# A Nanobody on an Aromatic Patch Beside a Polar Loop

The target, a CYTH domain-containing protein from Verrucomicrobiales, posed two chemical problems side by side. One was a greasy patch on strands and a nearby loop, rich in aromatic and aliphatic side chains. The other was a loop of threonines and prolines whose backbone offered hydrogen-bonding groups. A binder had to cover the first without leaving the second unsatisfied. Everything below, structures and outcomes alike, was computed; no assay was run.

Target sequence: MPSSLPPLQLRFFCEEPFKGFARIEGIATIEETGVTFEYAMTGSVGTTPKGSVRKHLSFDDIASIELRKHWLSASRFRFRAKSLKAIDSYPTTDPSVFEIEVAQESRTDKPAFAQALRAAFERHLASSSASIMS

Starting nanobody: QVQLQESGGGLVQPGGSLRLSCAASGRISSIRLMSWFRQAPGKEREFVAVAWRGDGATFYADSVQGRFTVSRDDAKNTVYLQMNSLKPEDTAVYYCAINARLLGGKSDLYWGQGTQVTVSS

Folding the sequences together gives this model.
């Protein structure tokens, strides 16, 4: 019986800001207007933080989305922001890119999530162009 | 290079309060996060609290949620930890840790030397 998330969701983590001494874990949800990230800190040893933060990254604020694969580590989605302000409070050390790593629990969901994400982003771009032309 | 100076540790009775401070100096371009970890004797270093830049998202370890408050003053590159309702199990060396980008563009996690907090009758 699968216990995976709905098709438009992905479990993710981020370790780089703490260089592995702690990590962030959460759920990314594709929405019509963008991607919603809901996450909390997880300690590396003996401690699991409670409480969560919810951030919505509008497709209007995204310049590009890249899926990077690595043979020894988790695949990563990279969201390049159009402005530094768009991700200023996000758990990233790169001022213009928010990167999430695909959690083990979501590895089988990754292909469907990636396809849905690209489709949603492309629909947004097409709708924005049609609106400008109108 | 980045230098971190922790202060505010000491001996306190159970139920008491302490406020830790950690000031960062050096050729820093930006600081994305400022955080506290702790290490009790014979145990591994564990996460306590973090404050992110921007909208000020904060997170706490379960063991300190509701008792500790992390805050930062970006003008002074300083992070604080207000510790209330202290318990003997909070006894540890408390370390400041910051993720900072240097003026040369390098980003890394920098650690302070630690400050001792002892909660004892």
């Amino acid at each position: 019986m699968p216990s995976s998330l709905p098709p438009l969701q992905l479990r993710f983590f981020c370790e780089e800001p703490f260089k592995g001494f702690a990590r962030i874990e959460g759920i990314a949800t594709i929405e019509e207007t963008g991607v919603t990230f809901e996450y909390a800190m997880t300690g590396s040893v003996g401690t699991t933080p409670k409480g969560s933060v919810r951030k919505h990254l509008s497709f209007d604020d995204i310049a590009s989305i890249e899926l990077r694969k690595h043979w020894l580590s988790a695949s990563r989605f990279r969201f390049r922001a159009k402005s530094l302000k768009a991700i200023d409070s996000y758990p990233t050390t790169d001022p213009s890119v928010f990167e999430i790593e695909v959690a083990q629990e979501s590895r089988t969901d990754k292909p469907a999530f990636a396809q849905a994400l690209r489709a949603a982003f492309e629909r947004h771009l097409a709708s924005s162009s049609a609106s400008i032309m109108s | 290079q980045v230098q971190l100076q922790e202060s505010g540790g000491g001996l306190v009775q159970p139920g008491g309060s302490l406020r830790l401070s950690c000031a960062a100096s050096g050729r820093i371009s930006s600081i994305r996060l400022m955080s506290w970890f702790r290490q009790a004797p014979g145990k591994e270093r564990e996460f306590v609290a973090v404050a992110w830049r921007g909208d000020g998202a904060t997170f706490y370890a379960d063991s300190v949620q509701g008792r500790f408050t992390v805050s930062r003053d970006d003008a002074k590159n300083t992070v604080y930890l207000q510790m209330n309702s202290l318990k003997p199990e909070d006894t540890a060396v408390y370390y400041c840790a910051i993720n900072a980008r240097l003026l040369g563009g390098k980003s890394d996690l920098y650690w302070g030397q630690g400050t001792q907090v002892t909660v004892s009758s």

Residues are numbered sequentially along each chain. In the starting model, the binder's Trp52, Val50, Leu33 and Phe37 gathered around the target's Phe18. Its Phe59 lay on the target strands at Tyr39, Ala40, Met41 and Val53, and its Arg32 reached the loop running from Ile87 to Pro95. This design was the first lead.

## CDR2, CDR1 and the greasy patch

The first edit was Phe59 to Met, in CDR2. Judged against the current lead, this variant's hold on the target was predicted to be firmer, and it became the new lead. Met59 kept all four strand contacts of the phenylalanine, while the binder's Phe47 newly packed against target Phe18. A flexible, unbranched side chain may let its neighbors settle better than a rigid ring does.

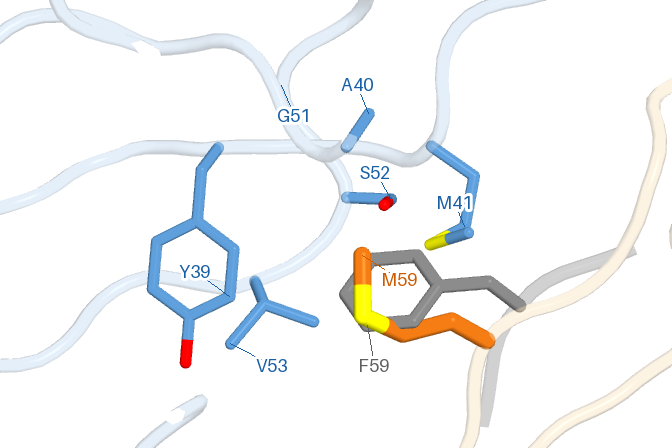
Close-up of Phe59 to Met, with the old side chain gray, the new one orange, and target residues including Tyr39, Ala40, Met41 and Val53 blue. Each close-up shows one of several predicted models, with close polar atoms joined by dashes; the text counts only contacts that most of the models share.

Next came Ser35 to Met, in CDR1. The mutant was expected to bind the target far less avidly than the current lead, and it was set aside. Ser35 had only grazed target Phe18; with methionine there, the model found no dependable placement. The likely problem was bulk, in a spot occupied by a very small side chain.

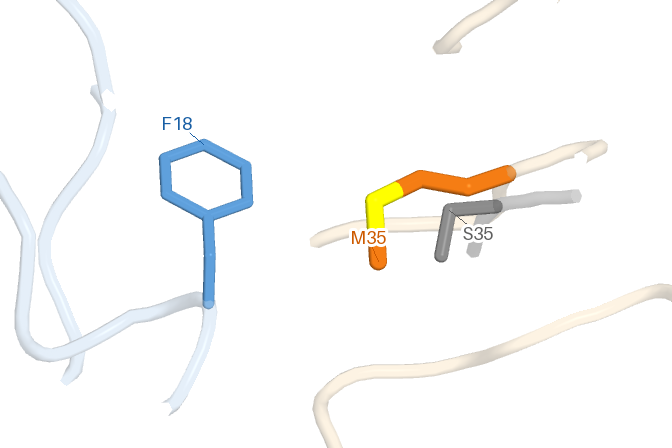
Close-up of Ser35 to Met beside target Phe18.

The third edit was Asp55 to Pro, in CDR2. This mutant was predicted to bind the target more tightly than the current lead, and it was carried forward. Asp55 had made only slight contact with target Ser89, and Pro55 made no steady contact at all. Nearby, the binder's Ala57 now packed on Ser89, while Leu109 gave up target Phe21. These small exchanges do not clearly explain the gain; proline's stiffness may have helped the loop hold its shape.

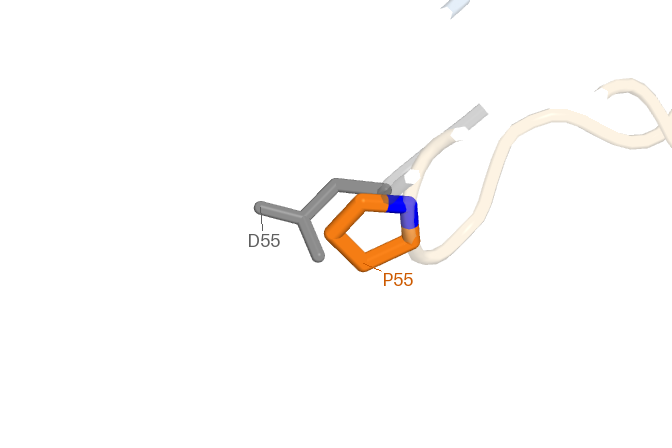
Close-up of Asp55 to Pro, where no target residue lies close enough to be drawn.

Trp52 to His followed, also in CDR2. The complex formed with this variant was likely much looser than with the current lead, so the tryptophan stayed. Trp52 had packed on target Pro17, Phe18, Ile24 and Pro91; His52 merely grazed Ile24. Arg32 gained a hydrogen bond to target Thr92 and Asn99 packed on Pro17, but Arg32 lost Thr93 and Phe47 lost Phe18. A smaller, more polar ring probably could not cover so broad a greasy surface.

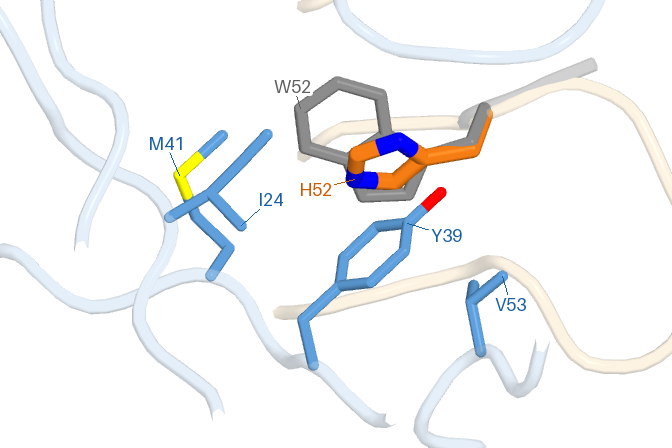
Close-up of Trp52 to His, with the old binder laid onto the new pose, near target Ile24, Tyr39, Met41 and Val53.

## Position 59 and the target's strands

With the lead now carrying Met59 and Pro55, the edit Met59 to Phe restored the original residue. Judged against the current lead, the variant's hold was predicted to be far looser, and it was not kept. Phe59 touched the same four strand residues as Met59, but the packing of binder Phe47 on target Phe18 disappeared. The ring's rigidity may again have cost its neighbor a good fit.

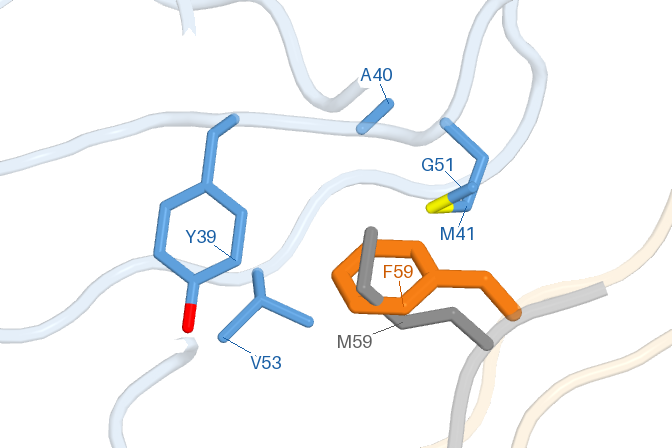
Close-up of Met59 to Phe against target Tyr39, Ala40, Met41 and Val53.

Met59 to Ile was tried at the same place. The mutant was expected to bind the target far less avidly than the current lead, which stood unchanged. Met59 had rested on Tyr39, Ala40, Met41 and Val53 of the target, whereas the isoleucine variant gave no trustworthy arrangement to read contacts from. Isoleucine is just as greasy, but it is shorter and branched close to the backbone, and this may have suited the strands poorly.

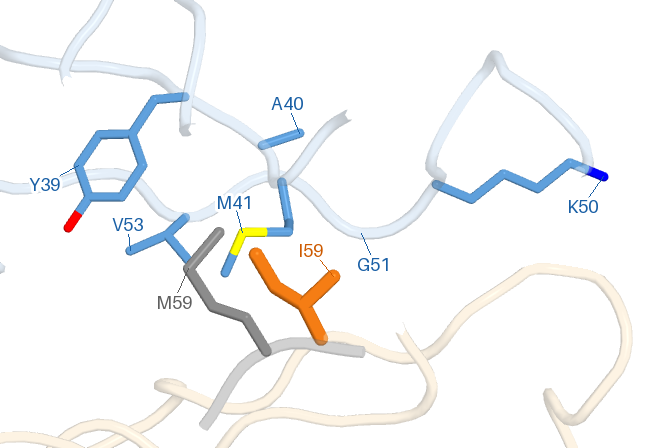
Close-up of Met59 to Ile, with target residues including Tyr39, Ala40, Met41 and Val53.

The next edit was Met59 to Leu. This mutant was predicted to bind the target much less tightly than the current lead, and it was dropped. Leu59 still packed on all four strand residues, but the binder sat in a shifted position. Phe47 lost target Phe18, and Trp52 lost target Pro17. Greasiness alone therefore seemed insufficient here; methionine's length and flexibility may matter too.

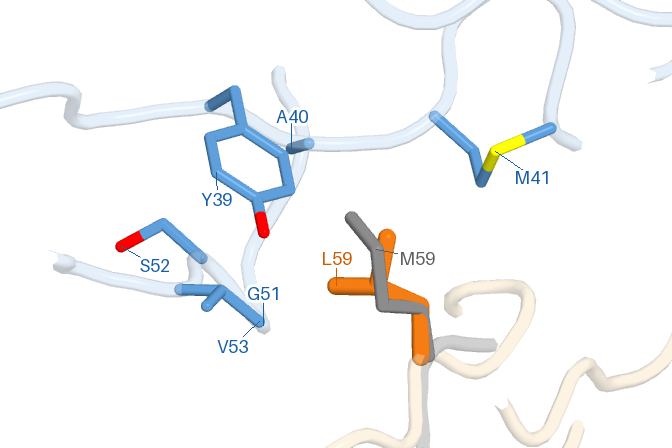
Close-up of Met59 to Leu, with target residues including Tyr39, Ala40, Met41 and Val53.

## Around target Lys19 and Phe18

Asp108 to Leu changed CDR3. The complex with this variant was likely much looser than with the current lead, so Asp108 remained. Both side chains only skimmed target Lys19. Leu109 gained target Phe21, while Phe47 lost target Ala22. So large a loss is not explained by these contacts, though removing a negative charge near a lysine may have contributed.

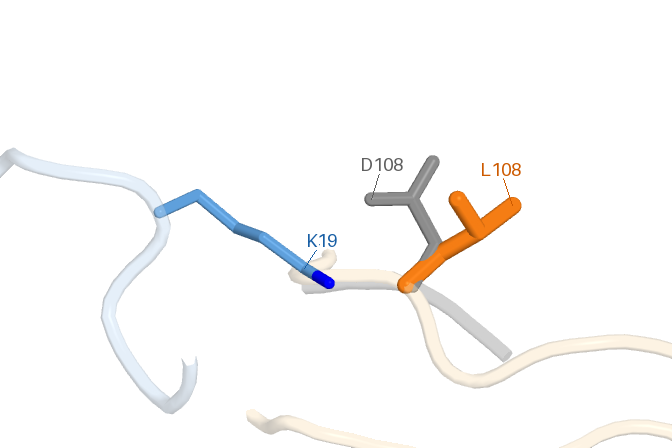
Close-up of Asp108 to Leu beside target Lys19.

Val50 to Gly came next, in CDR2. Judged against the current lead, the variant's hold on the target was predicted to be looser, and the lead was retained. Val50 had packed on target Phe18; Gly50 reached nothing steadily, and Leu33 lost target Pro17. A new hydrogen bond from Arg32 to the backbone of target Asp88, and packing of Trp52 on Tyr90, did not make up the difference. Glycine has no side chain with which to fill the space beside an aromatic ring.

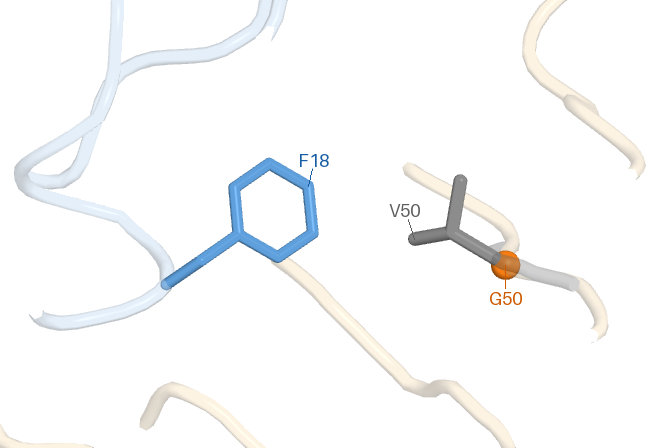
Close-up of Val50 to Gly beside target Phe18.

At CDR1, Ser35 to Thr was then tested. The mutant was expected to bind the target far less avidly than the current lead, and serine was kept. The light touch of Ser35 on target Phe18 gave way to a model without a settled placement. Threonine shares serine's hydroxyl, so its extra bulk is the likelier cause.

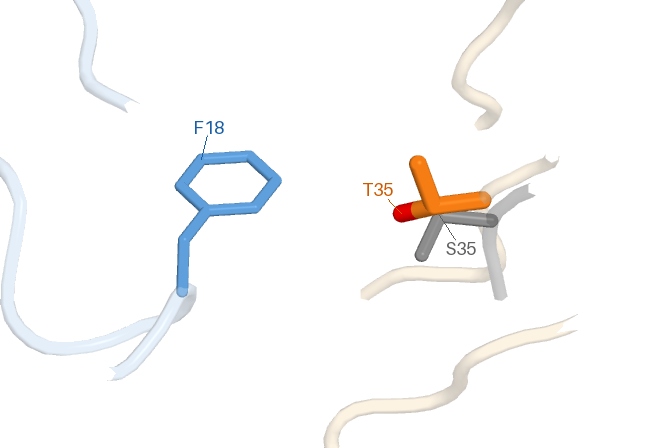
Close-up of Ser35 to Thr beside target Phe18.

## The threonine and proline loop

Arg32 to Ile, in CDR1, addressed the polar loop. This mutant was predicted to bind the target about as tightly as the current lead, and it was not carried forward. Arg32 had hydrogen-bonded to the backbone of target Thr92 and packed on Thr92 and Thr93; Ile32 kept only the packing on Thr93. Elsewhere, Gly54 formed a backbone-to-backbone hydrogen bond with target Asp88 and Leu109 gained Phe21, but Phe37 lost Phe21 and Phe47 lost Ala22. Gains and losses may simply have balanced.

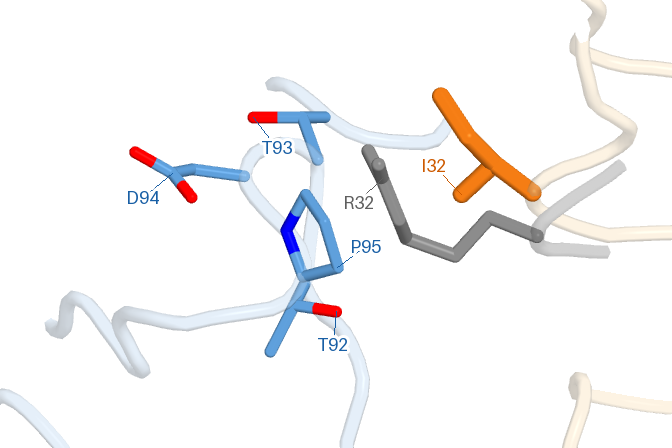
Close-up of Arg32 to Ile beside target Thr92, Thr93, Asp94 and Pro95.

Asn99 to Tyr altered CDR3. The complex with this variant was likely no different in strength from that of the current lead, which stayed in place. Asn99 had hydrogen-bonded to the backbone of target Pro17; Tyr99 packed on Pro17 and Thr93 instead. Broader packing probably offset the lost hydrogen bond.

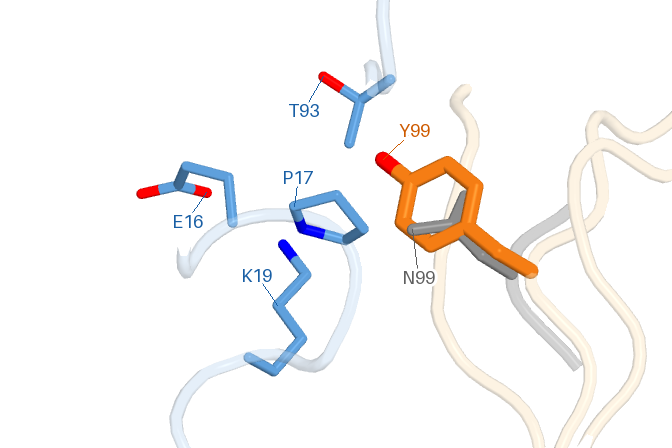
Close-up of Asn99 to Tyr beside target Glu16, Pro17, Lys19 and Thr93.

Ser35 to Asp returned to the neighborhood of target Phe18. Judged against the current lead, the variant's hold was predicted to be far looser, and serine stayed. Ser35's faint contact was replaced by no reliable placement. Aspartate is larger and also brings a charge, which is unwelcome near an aromatic ring in greasy surroundings.

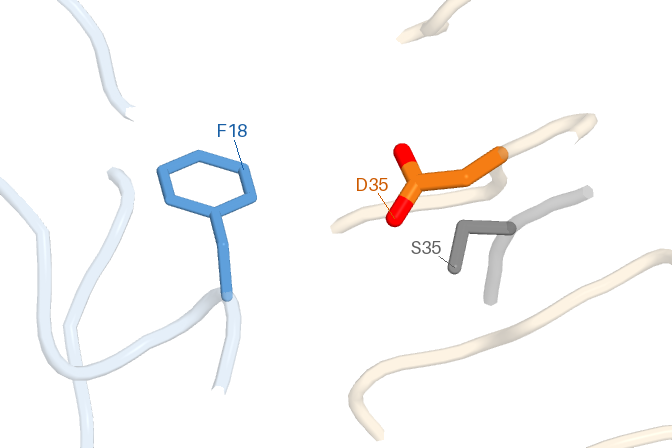
Close-up of Ser35 to Asp beside target Phe18.

Arg32 to Thr was the next edit in CDR1. The mutant was expected to bind the target more avidly than the current lead, and it became the new lead. Thr32 kept the hydrogen bond to the backbone of target Thr92 and the packing on Thr92 and Thr93, and added Pro95. Trp52 gained Tyr90, while Arg53 made a side-chain hydrogen bond to the backbone of Leu84 and a backbone-to-backbone one with Asp88. A small side chain, part polar and part greasy, seems to suit this loop.

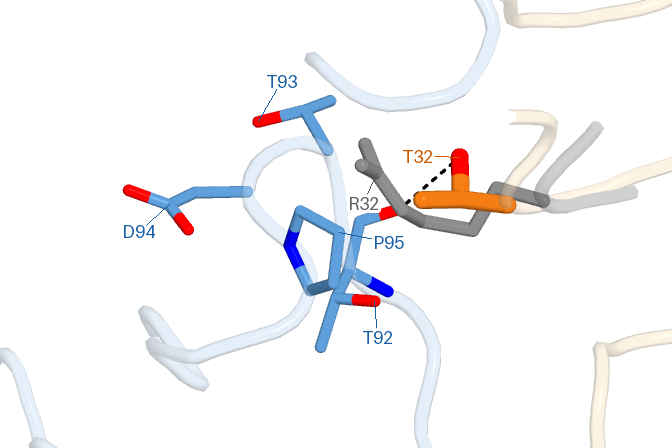
Close-up of Arg32 to Thr beside target Thr92, Thr93, Asp94 and Pro95.

## Beneath and across the aromatic patch

Ser35 to Met was tested once more, now beside Thr32. This mutant was predicted to bind the target much less tightly than the current lead, and it was rejected. Here Met35 did pack on target Phe18, and Leu109 gained Phe21. Yet Phe37 and Phe47 both lost Phe18, and Trp52 lost Pro17. The larger side chain probably won its contact by displacing better-placed neighbors.

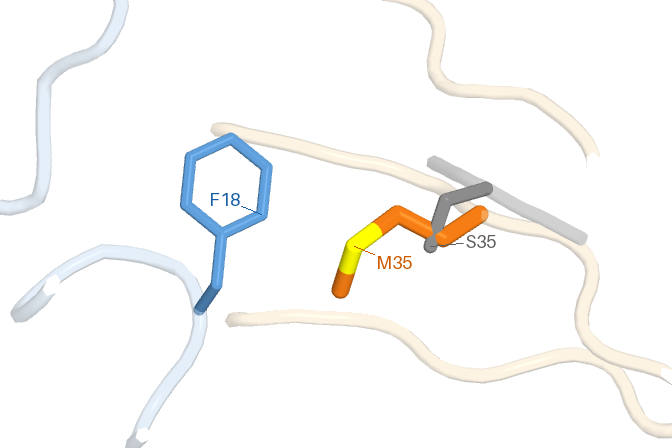
Close-up of Ser35 to Met, in the design bearing Thr32, beside target Phe18.

Trp52 to Asp was tried in CDR2. The complex with this variant was likely far looser than with the current lead, and Trp52 was kept. The tryptophan had packed on target Pro17, Phe18, Ile24, Ser89, Tyr90 and Pro91; the aspartate variant had no dependable placement. A short, charged side chain can neither cover nor comfortably face such a greasy surface.

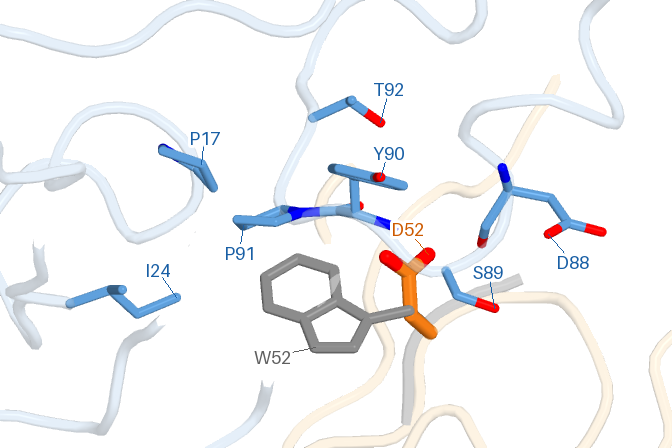
Close-up of Trp52 to Asp, with the variant laid onto the earlier design's pose, near target residues including Pro17, Ile24, Tyr90 and Pro91.

The best design overall was therefore the starting nanobody with Met59, Pro55 and Thr32, predicted to bind far more strongly than the start.

Final nanobody: QVQLQESGGGLVQPGGSLRLSCAASGRISSITLMSWFRQAPGKEREFVAVAWRGPGATMYADSVQGRFTVSRDDAKNTVYLQMNSLKPEDTAVYYCAINARLLGGKSDLYWGQGTQVTVSS

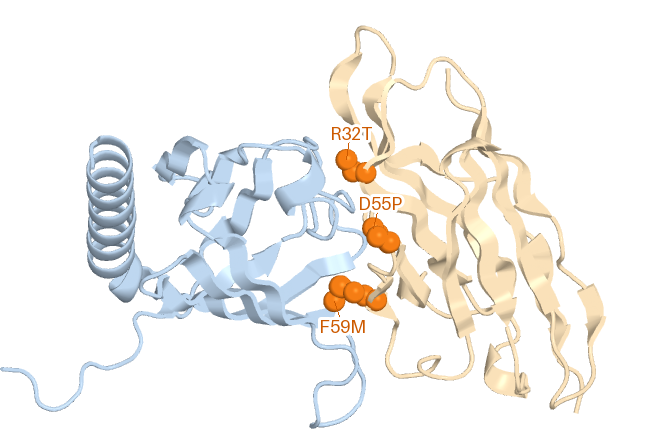
The whole final complex, with the target pale blue, the binder pale orange, and the side chains that differ from the start shown as orange spheres.

## What this target wants from a binder

The predictions favor a broad aromatic side chain at binder position 52, spanning target Pro17, Phe18, Ile24 and the loop through Pro91; histidine and aspartate both fared far worse. Position 50 should fill space beside Phe18, as valine did and glycine could not. Position 35 should stay as small as serine, since threonine, aspartate and methionine were all strongly disfavored.

Against the target strands, position 59 favored methionine over phenylalanine, leucine and isoleucine. Two of those three kept the same direct contacts, so a matching contact list is no guarantee of an equal fit.

Facing the threonine and proline loop, position 32 favored threonine, with arginine and isoleucine about equal behind it. Position 99 tolerated either asparagine or tyrosine. Proline was preferred to aspartate at position 55, and aspartate to leucine at 108, but each rests on a single comparison that the contacts explain poorly.

Phe37, Phe47, Leu33 and Leu109 also line the greasy patch in the final model, while Arg53 and Gly54 hydrogen-bond to the neighboring loop. None of these was varied, so their importance is inferred from contacts alone. Above all, the predictions advise against bulk at position 35 and against small or polar replacements for Trp52.